A binder for a helical bundle has a chemical puzzle to solve: it must cover the greasy side chains on the helices while accommodating the polar and charged ones between them. The target here, a four helix bundle protein from unclassified Candidatus Saccharibacteria, presents just such a surface.

The target sequence: MTGKIQNFTQLDAWRQSHELVLEVFRHCKKMPQYDSLKQQMERSALSITSNIAEGFGRQSFQDKKHFYIIARGSGYELLNQLIVAKDTGRLGEEEFDKLTQFSLDSTRLIHGLIRSLVKNDNTNS

The starting design, a three-helix minibinder of 91 residues: MSEEEEIERAIEEYEEAAREFVEHFAERRRRGDELDDDELYNFNEEQKRLDRRVERAARRFRRLVEEIDEEAAEKLFEVLAERVRRYRRRQ

In silico complex, binder last:
């Protein structure tokens, strides 16, 4: 029983994504409130952690996979938004490097989470 | 058209929409004090149109990414990672 993951905050994918969320929000505080890219970045970032948490709480592997796929899609969306933010002068070089590294790491870990579910499907999928 | 081609087009549409928005926003900033009330109204309406275009591109990208299989998802990840690396090298 020791060493088992008992809540979503113990998942590496969630932890990395949470750090990404904090950094996205810190950056977005500097952007104008009505900037549509700000709102999209904030929504995409929160969608990542929210869907990892939701998937963790589901019992069936199919339900878990569904939410983790949504989380991964939000990760891809945020990564694209970071590139756009850089191109549009909303994001400096240092913040771009940091945020994209966090985003790449988050997305890679979510990929691993989804792959682990496919291997462990008890329906002999 | 393949799912990969649809995703690449969605990325391009997203980037085009955002680029247009930035160019419009920059033009408004350059002319800020010189715009009369009618010109300000027209700039604001165009900004709303461009915001909606960016939002539509974002929604399309999200839907496509949620529908692709695992092989396409891994390829997309590598495409996006390569775009990030290109931007880093240009700095």
């Amino acid at each position: 029983m020791t060493g088992k993951i008992q809540n979503f905050t113990q998942l590496d994918a969630w932890r990395q994504s949470h750090e990404l969320v904090l950094e996205v929000f810190r950056h977005c505080k500097k952007m104008p409130q009505y900037d549509s890219l700000k709102q999209q970045m904030e929504r995409s970032a929160l969608s990542i952690t929210s869907n990892i948490a939701e998937g963790f709480g589901r019992q069936s592997f199919q339900d878990k996979k569904h939410f983790y796929i949504i989380a991964r899609g939000s990760g891809y969306e945020l990564l694209n938004q970071l590139i756009v933010a850089k191109d549009t002068g909303r994001l400096g070089e240092e913040e771009f490097d940091k945020l994209t590294q966090f985003s790449l790491d988050s997305t890679r870990l979510i990929h691993g989470l989804i792959r682990s579910l496919v291997k462990n499907d008890n329906t002999n999928s | 058209m393949s799912e990969e081609e649809e995703i690449e087009r969605a990325i391009e549409e997203y980037e085009e929409a955002a680029r247009e928005f930035v160019e419009h926003f920059a033009e408004r900033r350059r002319r800020g004090d010189e715009l009369d009330d009618d010109e300000l109204y027209n700039f604001n309406e165009e900004q709303k149109r461009l915001d909606r275009r960016v939002e539509r591109a974002a929604r399309r990208f999200r839907r496509l990414v949620e529908e692709i299989d695992e092989e396409a998802a891994e390829k997309l990840f590598e495409v996006l990672a390569e775009r990030v690396r290109r931007y880093r090298r240009r700095q």

All structures and binding effects here come from a prediction model, so they are plausible estimates rather than measurements. Each variant is built on and compared with the best design so far, called the template.

## Larger residues at 58, 70 and 87

What does A58Q/E70Y/Y87W do to the starting design? It makes a poorer predicted binder. In the template, A58 on helix 2 only grazes the target, while on helix 3, E70 forms a salt bridge with target R72 and Y87 hydrogen-bonds to target D87. Disturbing those polar links may be the cost, but the variant cannot be placed reliably on the target, so its contacts are unknown.

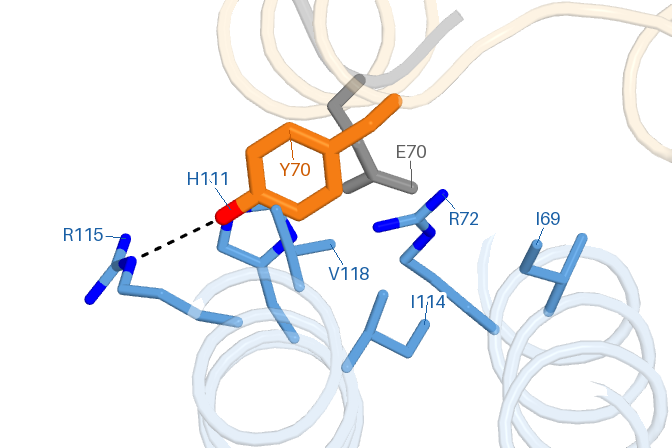
E70Y near target R72, H111 and R115, with the old side chain gray, the new one orange and target residues blue. Here and below, any dashes link polar atoms that lie close in one sampled model; the discussion ignores those that don't recur across predictions.

## Moving charges around

How does E66D/E70Y/F77K fare? It is predicted to bind far more weakly, again without a trustworthy pose. Binder E66 makes little contact, but F77 on helix 3 lies against target Y76, L104, T107, R108 and H111. Lysine would put a positive charge beside that arginine, a likely problem, although the salt bridge from binder E70 is also removed.

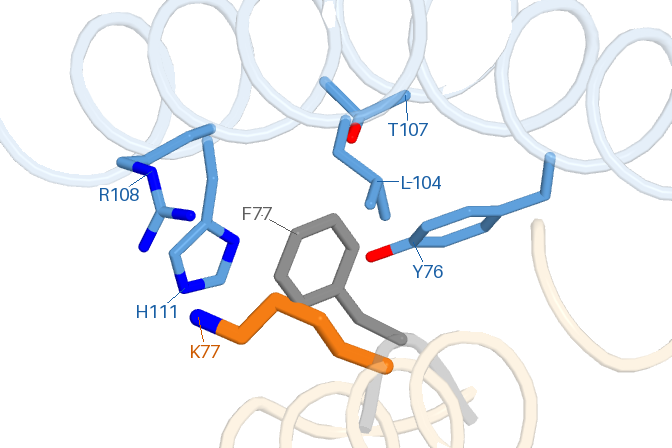
F77K among target Y76, L104, T107, R108 and H111.

## The hydroxyl at 14

What happens with Y14F on helix 1? Predicted binding is about the same. Tyrosine's hydrogen bonds to target Q40 and Q81 go, and phenylalanine rests against target N80 and Q81. New contacts elsewhere, including a salt bridge from binder E55 to target R43, may compensate. The template keeps tyrosine.

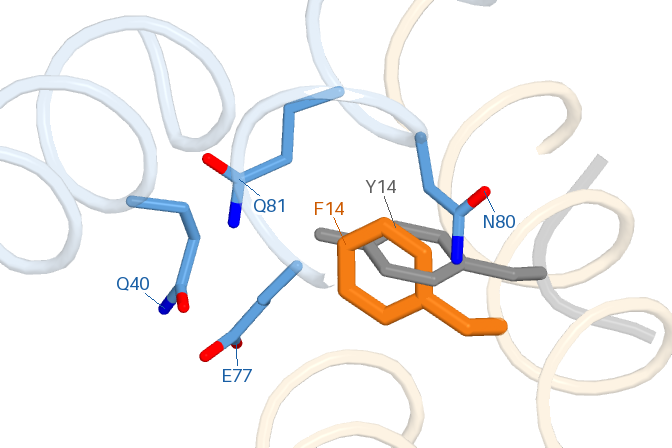
Y14F beside target Q40, E77, N80 and Q81.

## A shorter acid at 55

Does E55D on helix 2 matter? The variant is predicted to bind about as tightly, and is set aside. Glutamate only brushes target Q40 and R43, and aspartate just the latter, so there seems to be little at stake.

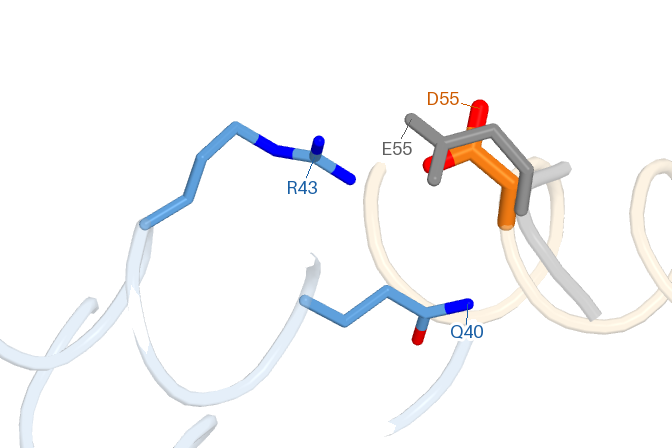
E55D near target Q40 and R43.

## Positions 25 and 29

What about F25E/R29H on helix 1? This is a far better predicted binder, and it becomes the template. Neither old residue touches the target consistently, whereas both new ones lean on target Y34. Binder E25 also hydrogen-bonds to the backbone and side chain of target S36, which loses its bond to binder D51.

A carboxylate is well suited to the exposed hydrogen-bond donors at the start of a helix, which plausibly outweighs repulsion from nearby target D35. The swaps arrive together, however, so neither gets sole credit.

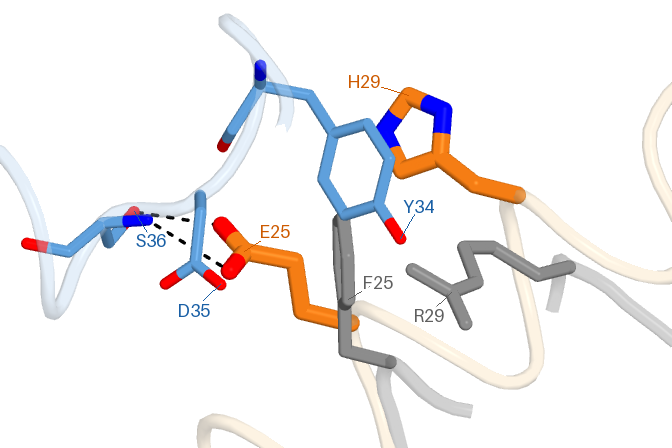
F25E/R29H by target Y34, D35 and S36, with the old binder laid onto the new pose.

## Along helix 3

How does the new template take F77L/R83Q/V84T? Predicted binding holds steady, and the swaps are not kept. Binder L77 retains the ring's partners except target L104. Binder Q83 draws back from target I83 as binder T84 reaches it, so the packing seems mostly redistributed.

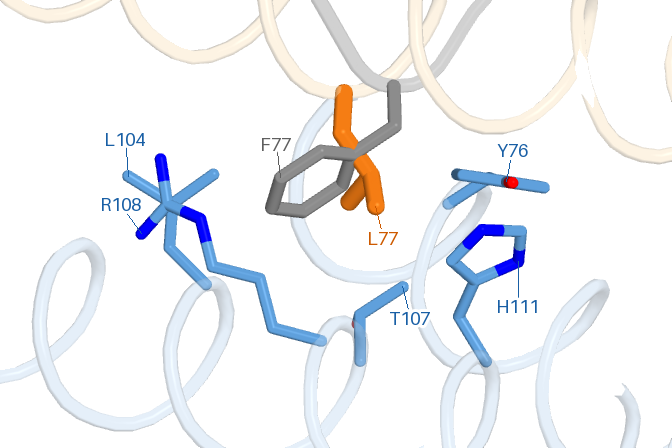
F77L among target Y76, L104, T107, R108 and H111.

## Valines and a methionine

Where does A58V/F77M/R88V land? It is a comparable predicted binder, so the template stands. Binder V58 remains peripheral, and M77 packs much as leucine does. Binder V88 still touches target F96 but gives up arginine's polar links to target D97, T100 and Q101. A new hydrogen bond from binder E70 to target H111 may offset that.

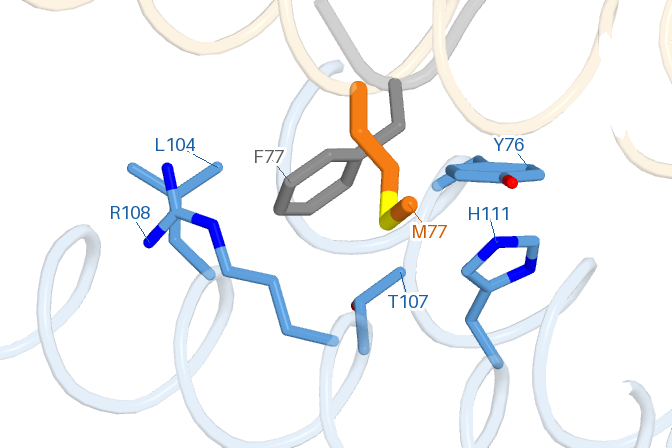
F77M among target Y76, L104, T107, R108 and H111.

## Valine at 87

What comes of Y87V, late in helix 3? It is predicted to bind more tightly and is carried forward. Valine gives up tyrosine's contacts with target I83 and D87, hydrogen bond included, and sits against target K86 and F96. Binder V84 now reaches target I83, and binder Q91 meets target K86, suggesting that a smaller side chain lets this end of the helix settle in.

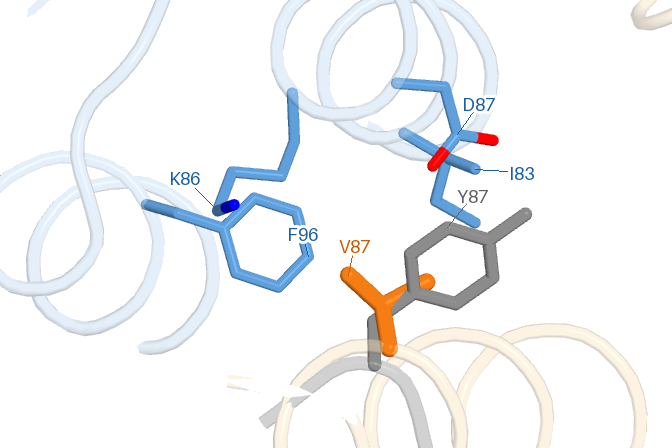
Y87V beside target I83, K86, D87 and F96.

## Arginine, proline and tyrosine

What is the effect of E25R/A26P/F77Y? The result is a far poorer predicted binder. Binder R25 loses glutamate's hold on target Y34 and S36, and proline, replacing an alanine that only skims the target, may distort helix 1. Binder Y77 trades contact with target H111 for a hydrogen bond to the backbone of target L104. Helix 1 looks the likelier culprit, though no swap is isolated.

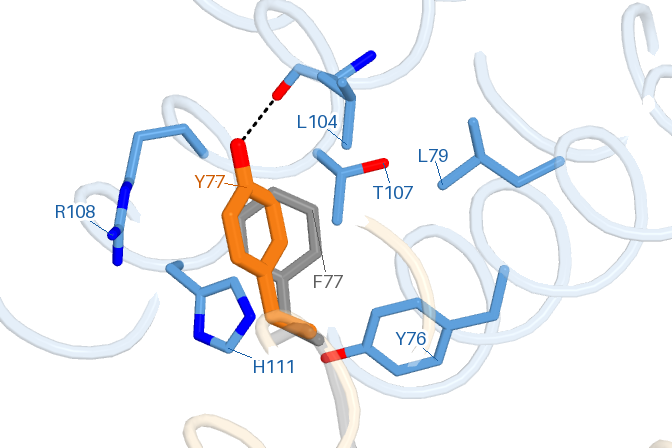
F77Y among target Y76, L79, L104, T107, R108 and H111.

## A ring at 73

How does A73Y on helix 3 turn out? It is predicted to bind more weakly. Alanine's backbone hydrogen-bonds to target Y76; tyrosine makes that link through its side chain and also touches target R72 and H111. Meanwhile binder F77 loses target Y76 and T107, so the added ring probably crowds its neighbor.

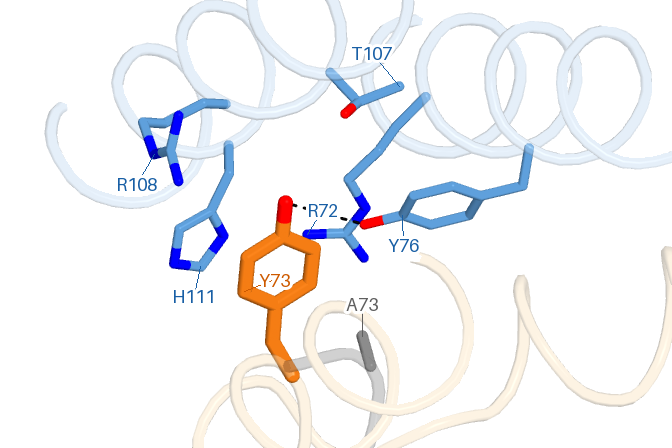
A73Y near target R72, Y76 and H111.

## Positions 22, 25 and 87

What does V22L/E25F/V87R bring? Predicted binding is far weaker. Binder L22 adds contact with target L37, and binder R87 forms a salt bridge with target D87, though the binder's R90 loses its own. Binder F25 still touches target Y34 but cannot hydrogen-bond to target S36. Both variants that remove E25 thus fall sharply, which points to its importance without proving it.

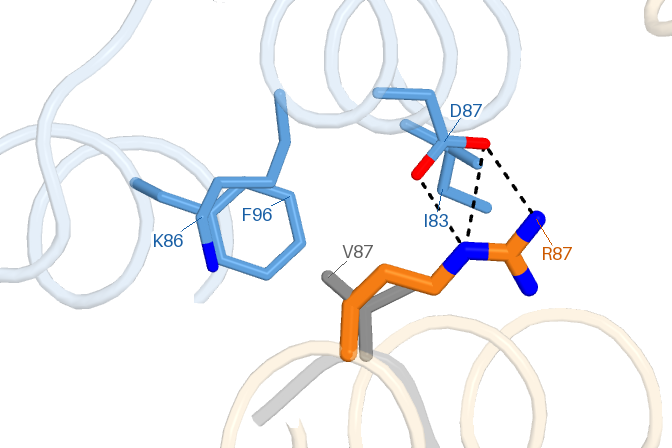
V87R beside target I83, K86, D87 and F96.

## Helix 1 and the tail

How does E15Q/A18L/Q91R compare? It is a better predicted binder and takes over as the template. The old residues at 15 and 18 both rest on target V84. Now binder Q15 also hydrogen-bonds to target N80 and touches I83, while binder L18 extends to target Q81. At the tail, R91 turns a hydrogen bond with target D97 into a salt bridge. Any of these could contribute.

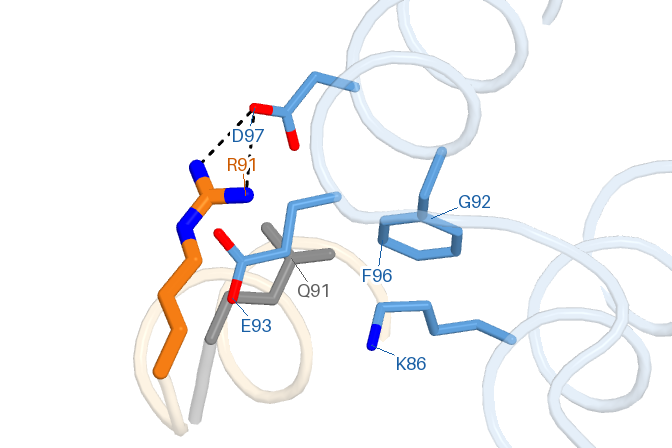
Q91R near target K86, E93, F96 and D97.

## Aromatics at 29 and 80

Does H29W/L80Y shift anything? Predicted binding is essentially unchanged, and neither swap is adopted. Tryptophan lies against target Y34 as histidine does. Binder Y80 keeps leucine's contacts with target Y76 and L79 and adds a hydrogen bond to target N80. Binder V65 and A73 lose their links to target Y76, perhaps canceling the gain.

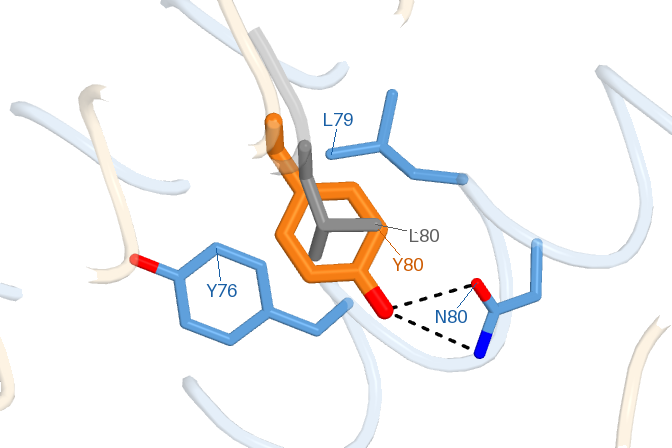
L80Y beside target Y76, L79 and N80.

## Revisiting 15 and 87

What if Q15E/V87Y restores two starting residues? The variant is predicted to bind more weakly. Binder E15 loses the hydrogen bond to target N80 and the contact with target I83. Binder Y87 regains its bond to target D87, but binder V84 comes away from target I83, consistent with the earlier preference for valine at 87.

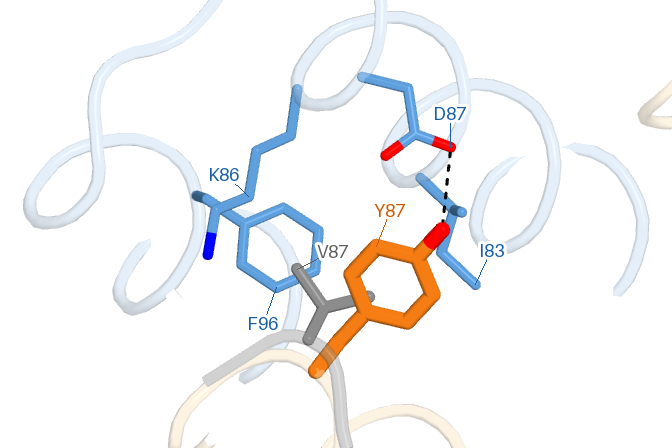
V87Y beside target I83, K86, D87 and F96.

## Arginines in and out

What follows from L18R/R88K/R91V? It is neither a better nor a poorer predicted binder, so the template stays. Binder R18 leaves target Q81 for L37 and Q40. Binder K88 and V91 keep some packing but lose the salt bridges to target D97. The contacts do not clearly explain why this costs so little.

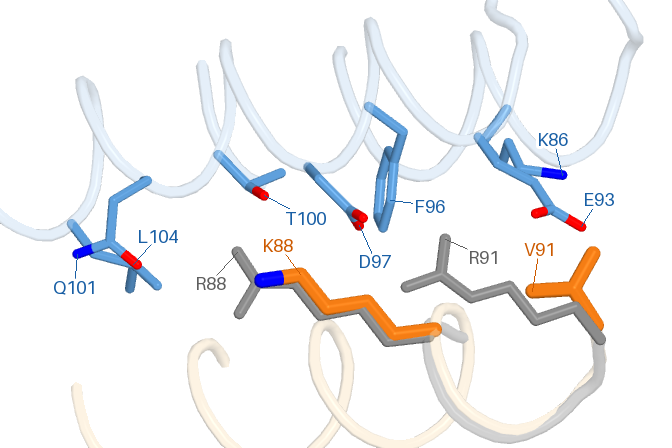
R88K/R91V near target E93, F96, D97 and T100.

## More bulk at 14 and 84

How does the template respond to Y14W/V84L? The variant is a far poorer predicted binder. Binder W14 stays against target E77 and N80 but loses the hydrogen bond to target Q81. Binder L84 adds target L79 and L104 to valine's partners, yet elsewhere the salt bridge from binder R19 to target D87 breaks. Since Y14F sheds hydrogen bonds harmlessly, extra bulk shifting the fit is the likelier explanation.

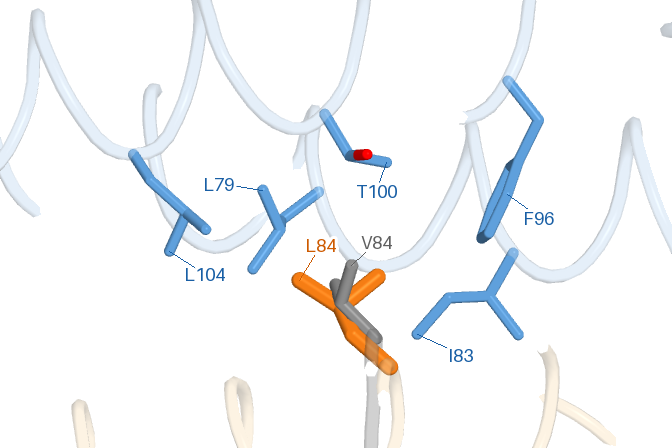
V84L among target L79, I83, F96, T100 and L104.

## What this target wants

The best design carries E15Q/A18L/F25E/R29H/Y87V/Q91R. It has a confidently modeled interface and is predicted to bind far more tightly than the start.

Its sequence: MSEEEEIERAIEEYQEALREFVEHEAERHRRGDELDDDELYNFNEEQKRLDRRVERAARRFRRLVEEIDEEAAEKLFEVLAERVRRVRRRR

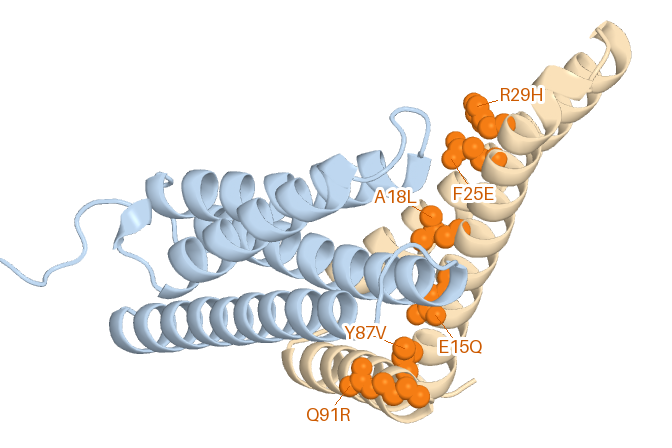
The final complex, with the target pale blue, the binder pale orange and side chains that differ from the start as orange spheres.

On binder helix 1, the predictions favor glutamate at 25 to hydrogen-bond with target S36, paired with a ring at 29 against target Y34. Glutamine at 15 suits target N80, while position 18 accepts leucine or arginine against target V84. Helix 2 supplies F61 and V65 against target Y76, and R62 opposite target E77, though these go untested.

On helix 3, they favor a hydrophobic side chain at 77, where phenylalanine, leucine and methionine all appear workable, and compact residues at 84 and 87 around target I83 and F96. Arginines at 88 and 91 complement target D97 but seem replaceable.

The predictions argue against tyrosine at binder positions 73 and 87. Less certainly, because the swaps come in groups, they also disfavor losing E25 or E70, proline at 26, lysine at 77, and extra bulk at 14 and 84. Added contacts alone are no guarantee: the favored side chains seem to be those that reach the target while leaving their neighbors room to pack.